Biochemist: The target is an ABM domain-containing protein from Sphingomonadaceae.

Target sequence: MSSAVQLFIELDLIEEKEAEFEAAFREVVDLAEKNQVRLSYDFYRDPSAPTKIYAIEKHEDADSLARHFQVAMPALQKAWACARPVRTLILGDLPGHLKTMMEQNGCIVVPTWLE

Starting minibinder sequence: MEEKLREIYEEAYEEVPPEYREKLRKMYEEIKRAIREDREEARRKANEFWMVSIASFSEEEGEKFSKEVTELLRLLR

Predicted structure:
Amino acid sequence: MSSAVQLFIELDLIEEKEAEFEAAFREVVDLAEKNQVRLSYDFYRDPSAPTKIYAIEKHEDADSLARHFQVAMPALQKAWACARPVRTLILGDLPGHLKTMMEQNGCIVVPTWLE
Amino acid sequence: MEEKLREIYEEAYEEVPPEYREKLRKMYEEIKRAIREDREEARRKANEFWMVSIASFSEEEGEKFSKEVTELLRLLR
């Protein structure tokens, strides 16, 4: 029933790379859409700490999460070059092989509790 | 270490759609080269290889694959 996977992401944006960061994520969404992978990003920032970025990333399910790496890696690499990760929570249920990969990359996987 | 990387590459090659095979081959060659020059870069590229490949595995096969990559990353430390 609850197959959706969401990421809550905290980033430190590299000064001078804001426009590049925005363009890279637009490209990620475009590549995902072209390849039939539905996802969305919503970005938030505190104006008093403008390099501190918060993001909500939504995927239909765990398979879609994995697929977006496959279809959009070049754009993801550009985005990752513009910011440093602080904390990434993955909210939802991941099969073991994906959970292992995400945890090895520093993510905290938090499974579904109340539906 | 290069033998374990080769085995991991061959496993991923068999699972990914044909249109991703050239990309994986290039990533494999980059990792091989980096092993000799920059272990941290090799680990970073191996992580990227893992991320690109894992979508094409079933849960069972992916679990074995992920354990193999995890061990490779430990050896590259």

Structural biologist: All the structures and binding effects here come from computation rather than measurement.

Biochemist: What happens with alanine in place of Glu59 and arginine in place of Glu63, both in the binder's fourth helix?

Structural biologist: Predicted affinity decreases sharply. Both glutamates rest against the target's His97, and Glu59 also meets its Pro95, whereas the replacements only graze His97. Binder Ser66 loses its packing against target Thr100 too. Acidic side chains may suit this histidine, though the two mutations cannot be judged separately.

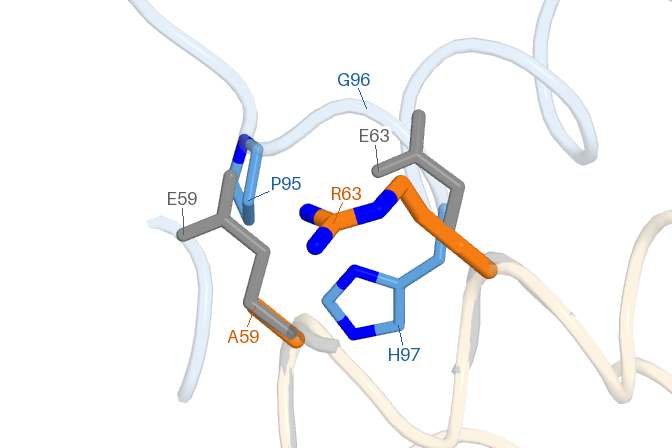
Alanine in place of Glu59 and arginine in place of Glu63, with old side chains gray, new ones orange, and target Pro95, Gly96 and His97 blue. These views use one predicted model apiece and draw its polar contacts as dashes; a bond that most other predictions lack is treated as absent in the text.

Biochemist: Back on the starting binder, what about alanine in place of Pro17, in a loop, and isoleucine in place of Val52, in helix 3?

Structural biologist: The design ranks about the same, so neither is kept. Alanine gives up proline's faint touch on target Gln70. Isoleucine, branched and hydrophobic like valine, preserves the backbone hydrogen bond to Gln70 and the packing against target Met73.

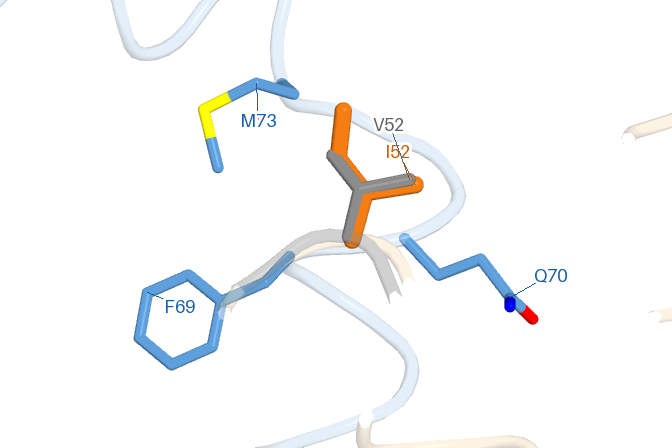
Isoleucine in place of Val52, beside target Phe69, Gln70 and Met73.

Biochemist: And lysine in place of Glu14, serine in place of Asn47 and phenylalanine in place of Val52?

Structural biologist: That ranks far lower. In the incumbent, Glu14 on helix 1 has no stable target contact, while on helix 3 Asn47 hydrogen-bonds to target Asn105 and Val52 meets target Met73. The variant has no reliably modelled pose, so contacts cannot identify the cause.

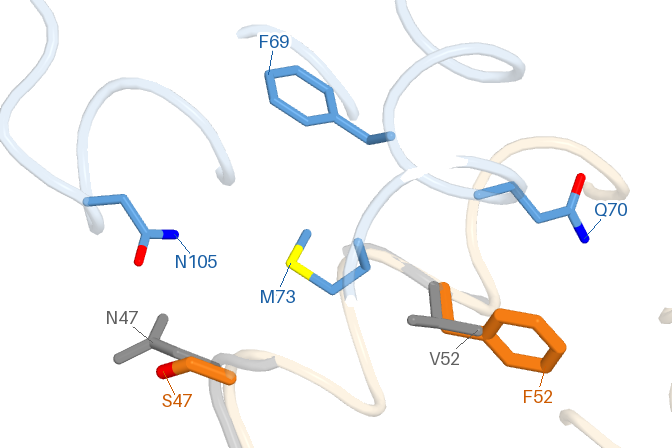
Phenylalanine in place of Val52 and serine in place of Asn47, with target Gln70, Met73 and Asn105.

Biochemist: How about tryptophan in place of Tyr20 and arginine in place of Lys23, on helix 2, plus isoleucine in place of Val52?

Structural biologist: They are predicted to impair binding. Tryptophan adds target Val71 to tyrosine's contact with Gln70, arginine settles against target Pro74, and isoleucine keeps valine's partners. However, binder Met51 loses target Phe69, and binder Ile54 loses target Met101. Extra bulk on helix 2 may disturb the seating of helix 3.

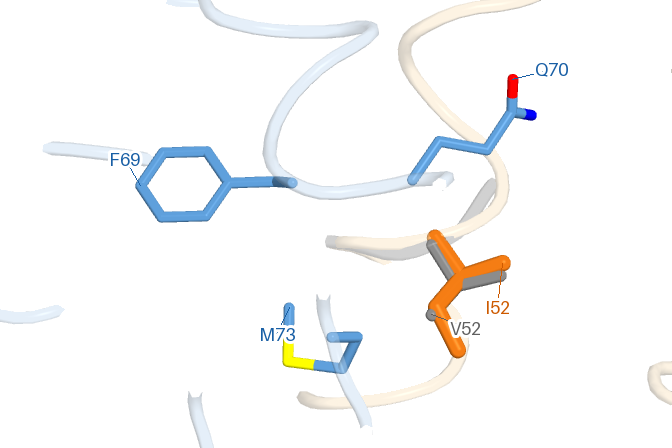
Isoleucine in place of Val52, near target Phe69, Gln70 and Met73.

Biochemist: What if tryptophan in place of Tyr20 comes with glutamine in place of Glu48, on helix 3?

Structural biologist: Predicted affinity decreases greatly. Tryptophan again lies against target Gln70 and Val71. Glutamine retains glutamate's hydrogen bond to target Gln77 but loses the accompanying packing. These modest shifts do not explain so large a drop.

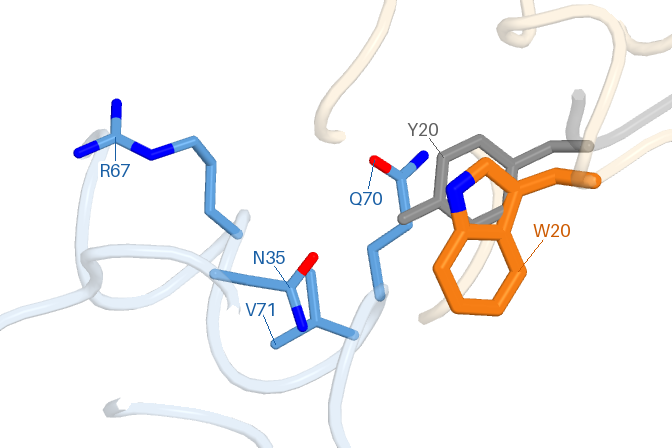
Tryptophan in place of Tyr20, among target Asn35, Arg67, Gln70 and Val71.

Biochemist: What comes of arginine in place of Glu48, leucine in place of Val52 and methionine in place of Ser66?

Structural biologist: The design ranks much lower, and its placement on the target is uncertain. The original residues engage target Gln77, Met73 and His97, respectively. Methionine lacks the hydroxyl that lets serine, on helix 4, hydrogen-bond to the His97 backbone, but any of the mutations could be responsible.

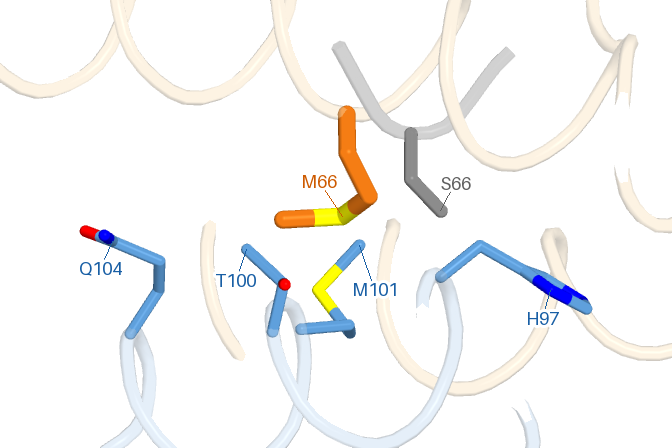
Methionine in place of Ser66, with target His97, Thr100, Met101 and Gln104.

Biochemist: And valine in place of Thr70, on helix 4, with glutamine in place of Arg77, at the binder's C-terminus?

Structural biologist: Predicted affinity increases, and this design becomes the incumbent. Valine, like threonine, only brushes target Thr100 and Gln104, and the terminal residue has no lasting contact before or after. Valine offers a methyl where threonine has a hydroxyl, but the contacts reveal neither why the pair helps nor which mutation matters.

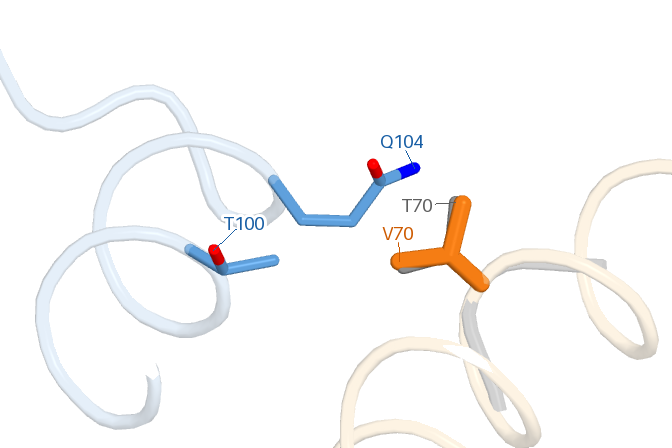
Valine in place of Thr70, beside target Thr100 and Gln104.

Biochemist: Building on that, what about tyrosine in place of Val52 and tyrosine in place of Gly62?

Structural biologist: The pair is predicted to impair binding severely, and no dependable complex emerges. Val52 lies against target Met73, and Gly62, on helix 4, just reaches target His97. An aromatic ring may not fit where glycine sits, although this design does not isolate that effect.

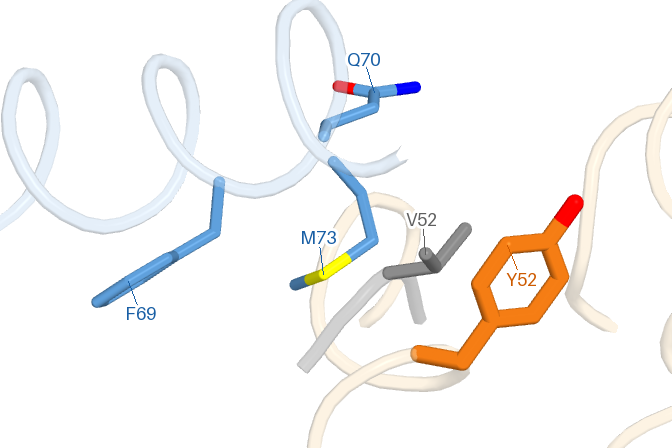
Tyrosine in place of Val52, with target Phe69, Gln70 and Met73.

Biochemist: How does the binder fare with isoleucine in place of Ser58, in the loop before helix 4, and asparagine in place of Glu59?

Structural biologist: It ranks far lower. Ser58 originally skims target His97, while Glu59 leans on that histidine and target Pro95. Shorter, neutral asparagine might fail to reproduce this, but the variant's pose is too uncertain to tell.

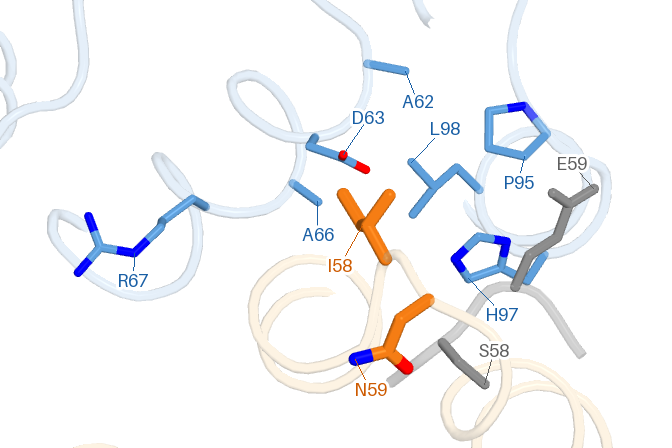
Isoleucine in place of Ser58 and asparagine in place of Glu59, overlaid on the incumbent's pose near target Ala66, Pro95 and His97.

Biochemist: What about alanine in place of Ser56, on helix 3, and leucine in place of Gly62?

Structural biologist: There is a large decrease in predicted affinity, with no trustworthy pose. Alanine removes the hydroxyl that hydrogen-bonds to target Gln70, and leucine adds bulk where glycine approaches target His97. Either could plausibly hurt.

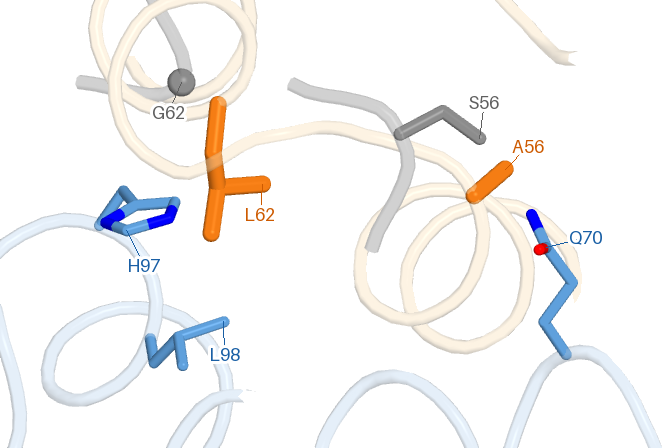
Leucine in place of Gly62 and alanine in place of Ser56, overlaid on the incumbent's pose near target Gln70, His97 and Leu98.

Biochemist: And alanine in place of Ser56, glutamine in place of Glu59 and alanine in place of Gly62?

Structural biologist: This also ranks much lower. Binder position 56 loses its hydrogen bond to target Gln70, and position 59 keeps target His97 but loses Pro95. The new Ala62 presses against His97, while binder Ser66 loses its bond to that residue's backbone. The added packing apparently cannot offset the other changes.

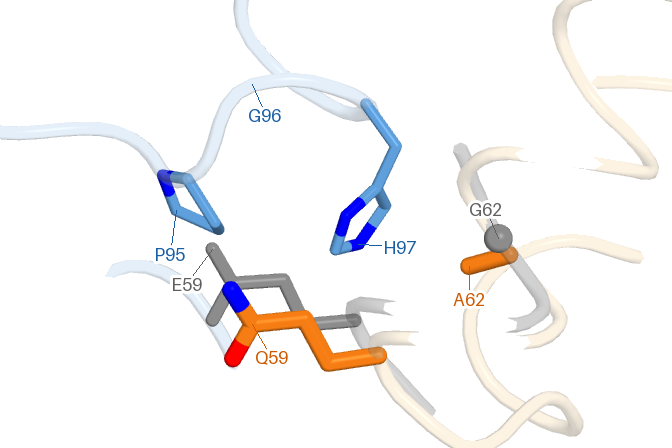
Glutamine in place of Glu59 and alanine in place of Gly62, with target Pro95, Gly96 and His97.

Biochemist: What of tryptophan in place of Tyr20, aspartate in place of Asn47 and glutamine in place of Glu59?

Structural biologist: Together they are predicted to impair binding greatly. Yet tryptophan meets target Gln70 and Val71, aspartate keeps the bond to target Asn105, and glutamine retains target Pro95 and His97. Binder Val52 even gains packing against Gln70. Altered charge may matter, but the contacts leave the result unexplained.

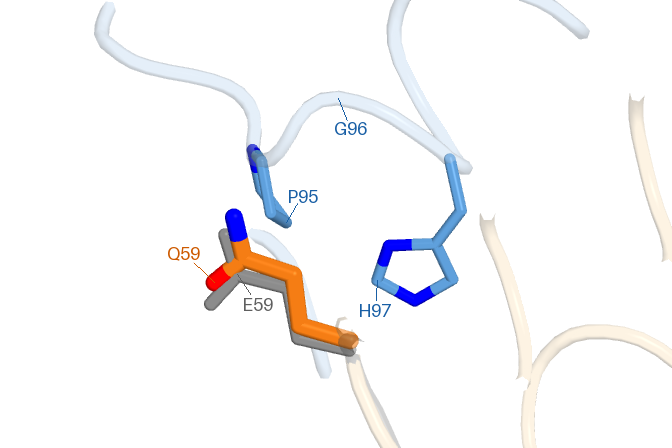
Glutamine in place of Glu59, beside target Pro95, Gly96 and His97.

Biochemist: How about arginine in place of Glu48 with isoleucine in place of Val70?

Structural biologist: Predicted affinity is essentially unchanged, so the incumbent stays. Arginine still lies against target Met73 and Gln77 but drops the hydrogen bond, and isoleucine remains barely in reach of target Thr100 and Gln104. Among other shifts, binder Glu59 gains a bond to the backbone of target Gly96, while binder Ser66 loses its bond to target His97, suggesting that one is dispensable.

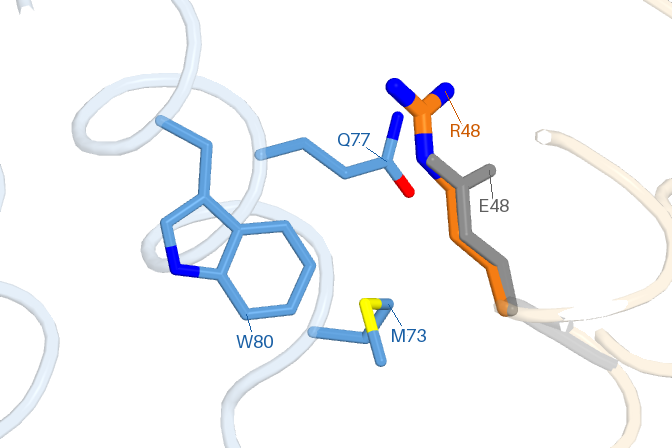
Arginine in place of Glu48, with target Met73, Gln77 and Trp80.

Biochemist: And isoleucine in place of Glu48, aspartate in place of Ser56 and leucine in place of Ser66?

Structural biologist: That design ranks far lower and cannot be placed reliably. The original side chains hydrogen-bond to target Gln77, Gln70 and His97, respectively. Isoleucine and leucine side chains cannot do so, and aspartate introduces a charge, so perhaps too many polar contacts change together.

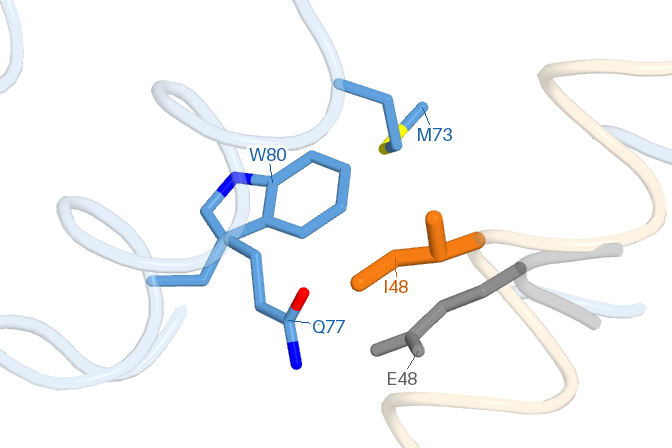
Isoleucine in place of Glu48, near target Met73, Gln77 and Trp80.

Biochemist: What happens with lysine in place of Glu14 and phenylalanine in place of Tyr20?

Structural biologist: The ranking hardly moves, and neither is carried forward. Binder position 14 still has no stable target contact. Phenylalanine keeps target Gln70 and adds Val71, which suggests that tyrosine's hydroxyl contributes little.

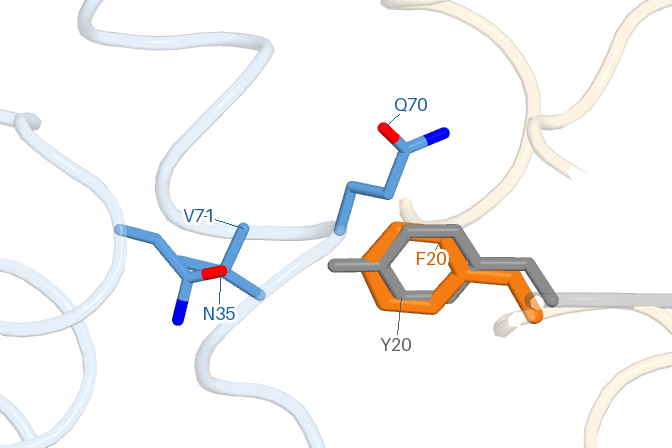
Phenylalanine in place of Tyr20, with target Asn35, Gln70 and Val71.

Biochemist: What about phenylalanine in place of Met51, leucine in place of Val52 and threonine in place of Glu63?

Structural biologist: Predicted affinity decreases steeply. In the incumbent, Met51 on helix 3 nestles among target Phe69, Met73, Trp80, Met101 and Asn105, Val52 meets Met73, and Glu63 meets target His97. With no credible pose for the variant, the damage cannot be located.

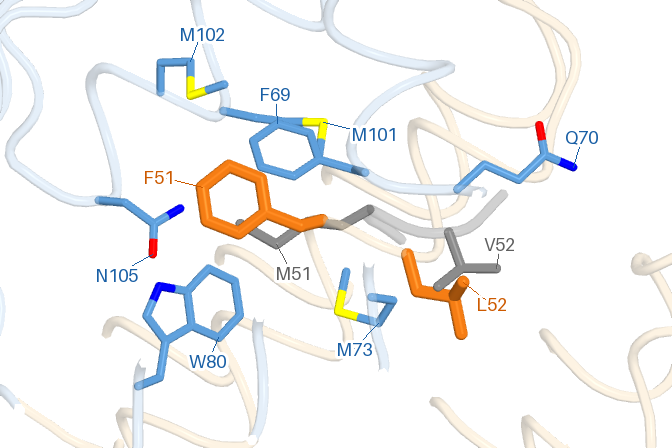
Phenylalanine in place of Met51 and leucine in place of Val52, among target Phe69, Met73, Trp80 and Met101.

Biochemist: And glutamate in place of Lys23 with arginine in place of Glu48?

Structural biologist: It ranks roughly level with the incumbent, which stays. Binder position 23 still only skims target Met73 and Pro74. Arginine hydrogen-bonds to target Gln77 and trades packing on Met73 for Trp80. A long side chain of either charge seems workable there.

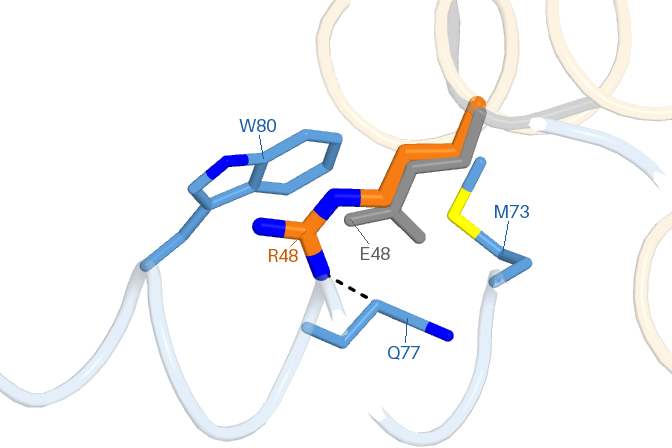
Arginine in place of Glu48, beside target Met73, Gln77 and Trp80.

Biochemist: What comes of serine in place of Asn47, phenylalanine in place of Met51 and phenylalanine in place of Val52?

Structural biologist: They are predicted to improve binding, and all three are kept. Serine preserves the bond to target Asn105. Phe51 exchanges target Met73 for Met102 while keeping methionine's other partners. Phe52 still covers Met73 and adds packing to its backbone bond with target Gln70. Elsewhere, binder Lys23 gains a bond to target Gln77, binder Met27 reaches Met73, and binder Glu48 shifts its packing from Gln77 to target Trp80, though binder Leu73 loses target Gln104.

The rings may fill this methionine-rich, aromatic surface better as a pair. Each of these mutations also appears in a design that ranks far lower, so the benefit seems to depend on the combination.

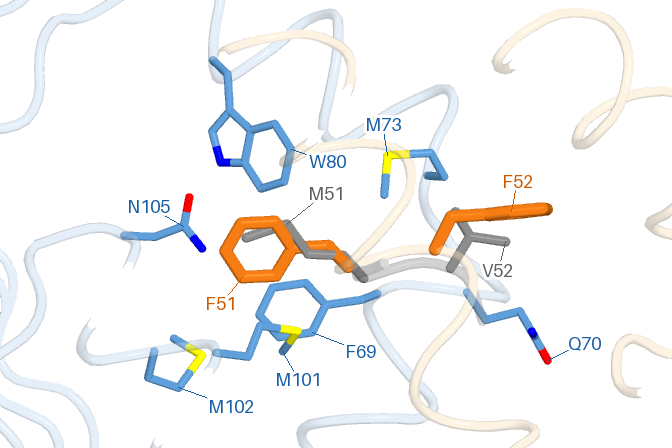
Phenylalanine in place of both Met51 and Val52, among target Phe69, Gln70, Met73, Trp80 and Met102.

Biochemist: From there, what about aspartate in place of Glu30, leucine in place of Phe49 and serine in place of Ala55?

Structural biologist: The design ranks much lower, without a convincing pose. Glu30 on helix 2 and Phe49 on helix 3 have no persistent target contacts, while Ala55 tucks against target Ala66, Arg67 and Gln70. A hydroxyl may fit poorly there, or losing Phe49 may unsettle the binder's own fold.

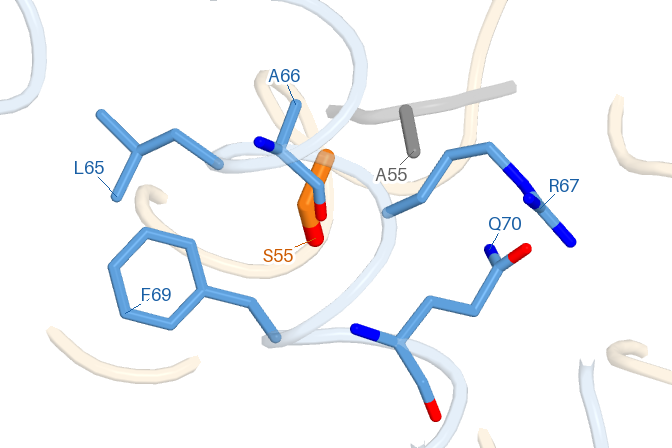
Serine in place of Ala55, overlaid on the incumbent's pose near target Ala66, Arg67 and Gln70.

Biochemist: Which design ranks highest overall?

Structural biologist: The one with serine in place of Asn47, phenylalanine in place of both Met51 and Val52, valine in place of Thr70 and glutamine in place of Arg77. It ranks higher than the start, and its interface is modelled with confidence.

Final sequence: MEEKLREIYEEAYEEVPPEYREKLRKMYEEIKRAIREDREEARRKASEFWFFSIASFSEEEGEKFSKEVVELLRLLQ

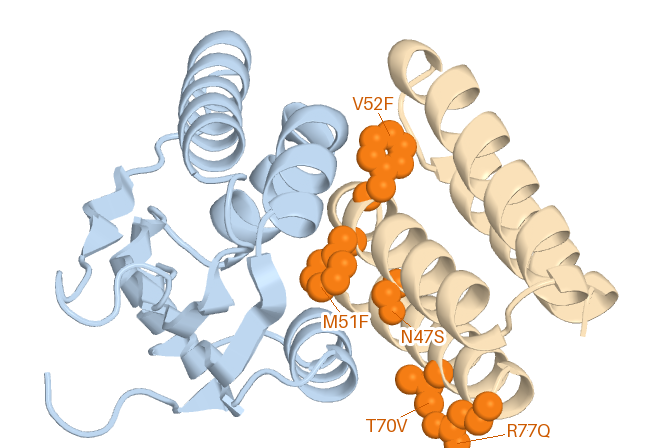
The final complex, with the target pale blue, the binder pale orange and side chains that differ from the start as orange spheres.

Biochemist: So what does this target want from a binder?

Structural biologist: The predictions favor a hydrophobic face on helix 3. Binder Phe51 and Phe52 together cover the target's Phe69, Met73, Trp80, Met101 and Met102. Binder Trp50 and Ile54, never varied, also lie against Met101, and little Ala55 fits beside target Ala66.

Polar partners surround that face: binder Ser47 for target Asn105, binder Ser56 for target Gln70, and the binder's long, charged Lys23 and Glu48 for target Gln77. At the edges, the predictions favor tyrosine or phenylalanine at binder position 20, and glutamates at 59 and 63 against target His97.

They disfavor binders that put tryptophan at 20, enlarge Gly62, put large hydrophobic residues at 66, or replace Ala55, Ser56, Glu59 or Glu63. Those mutations always come with others, so each warning is an inference about a shared outcome.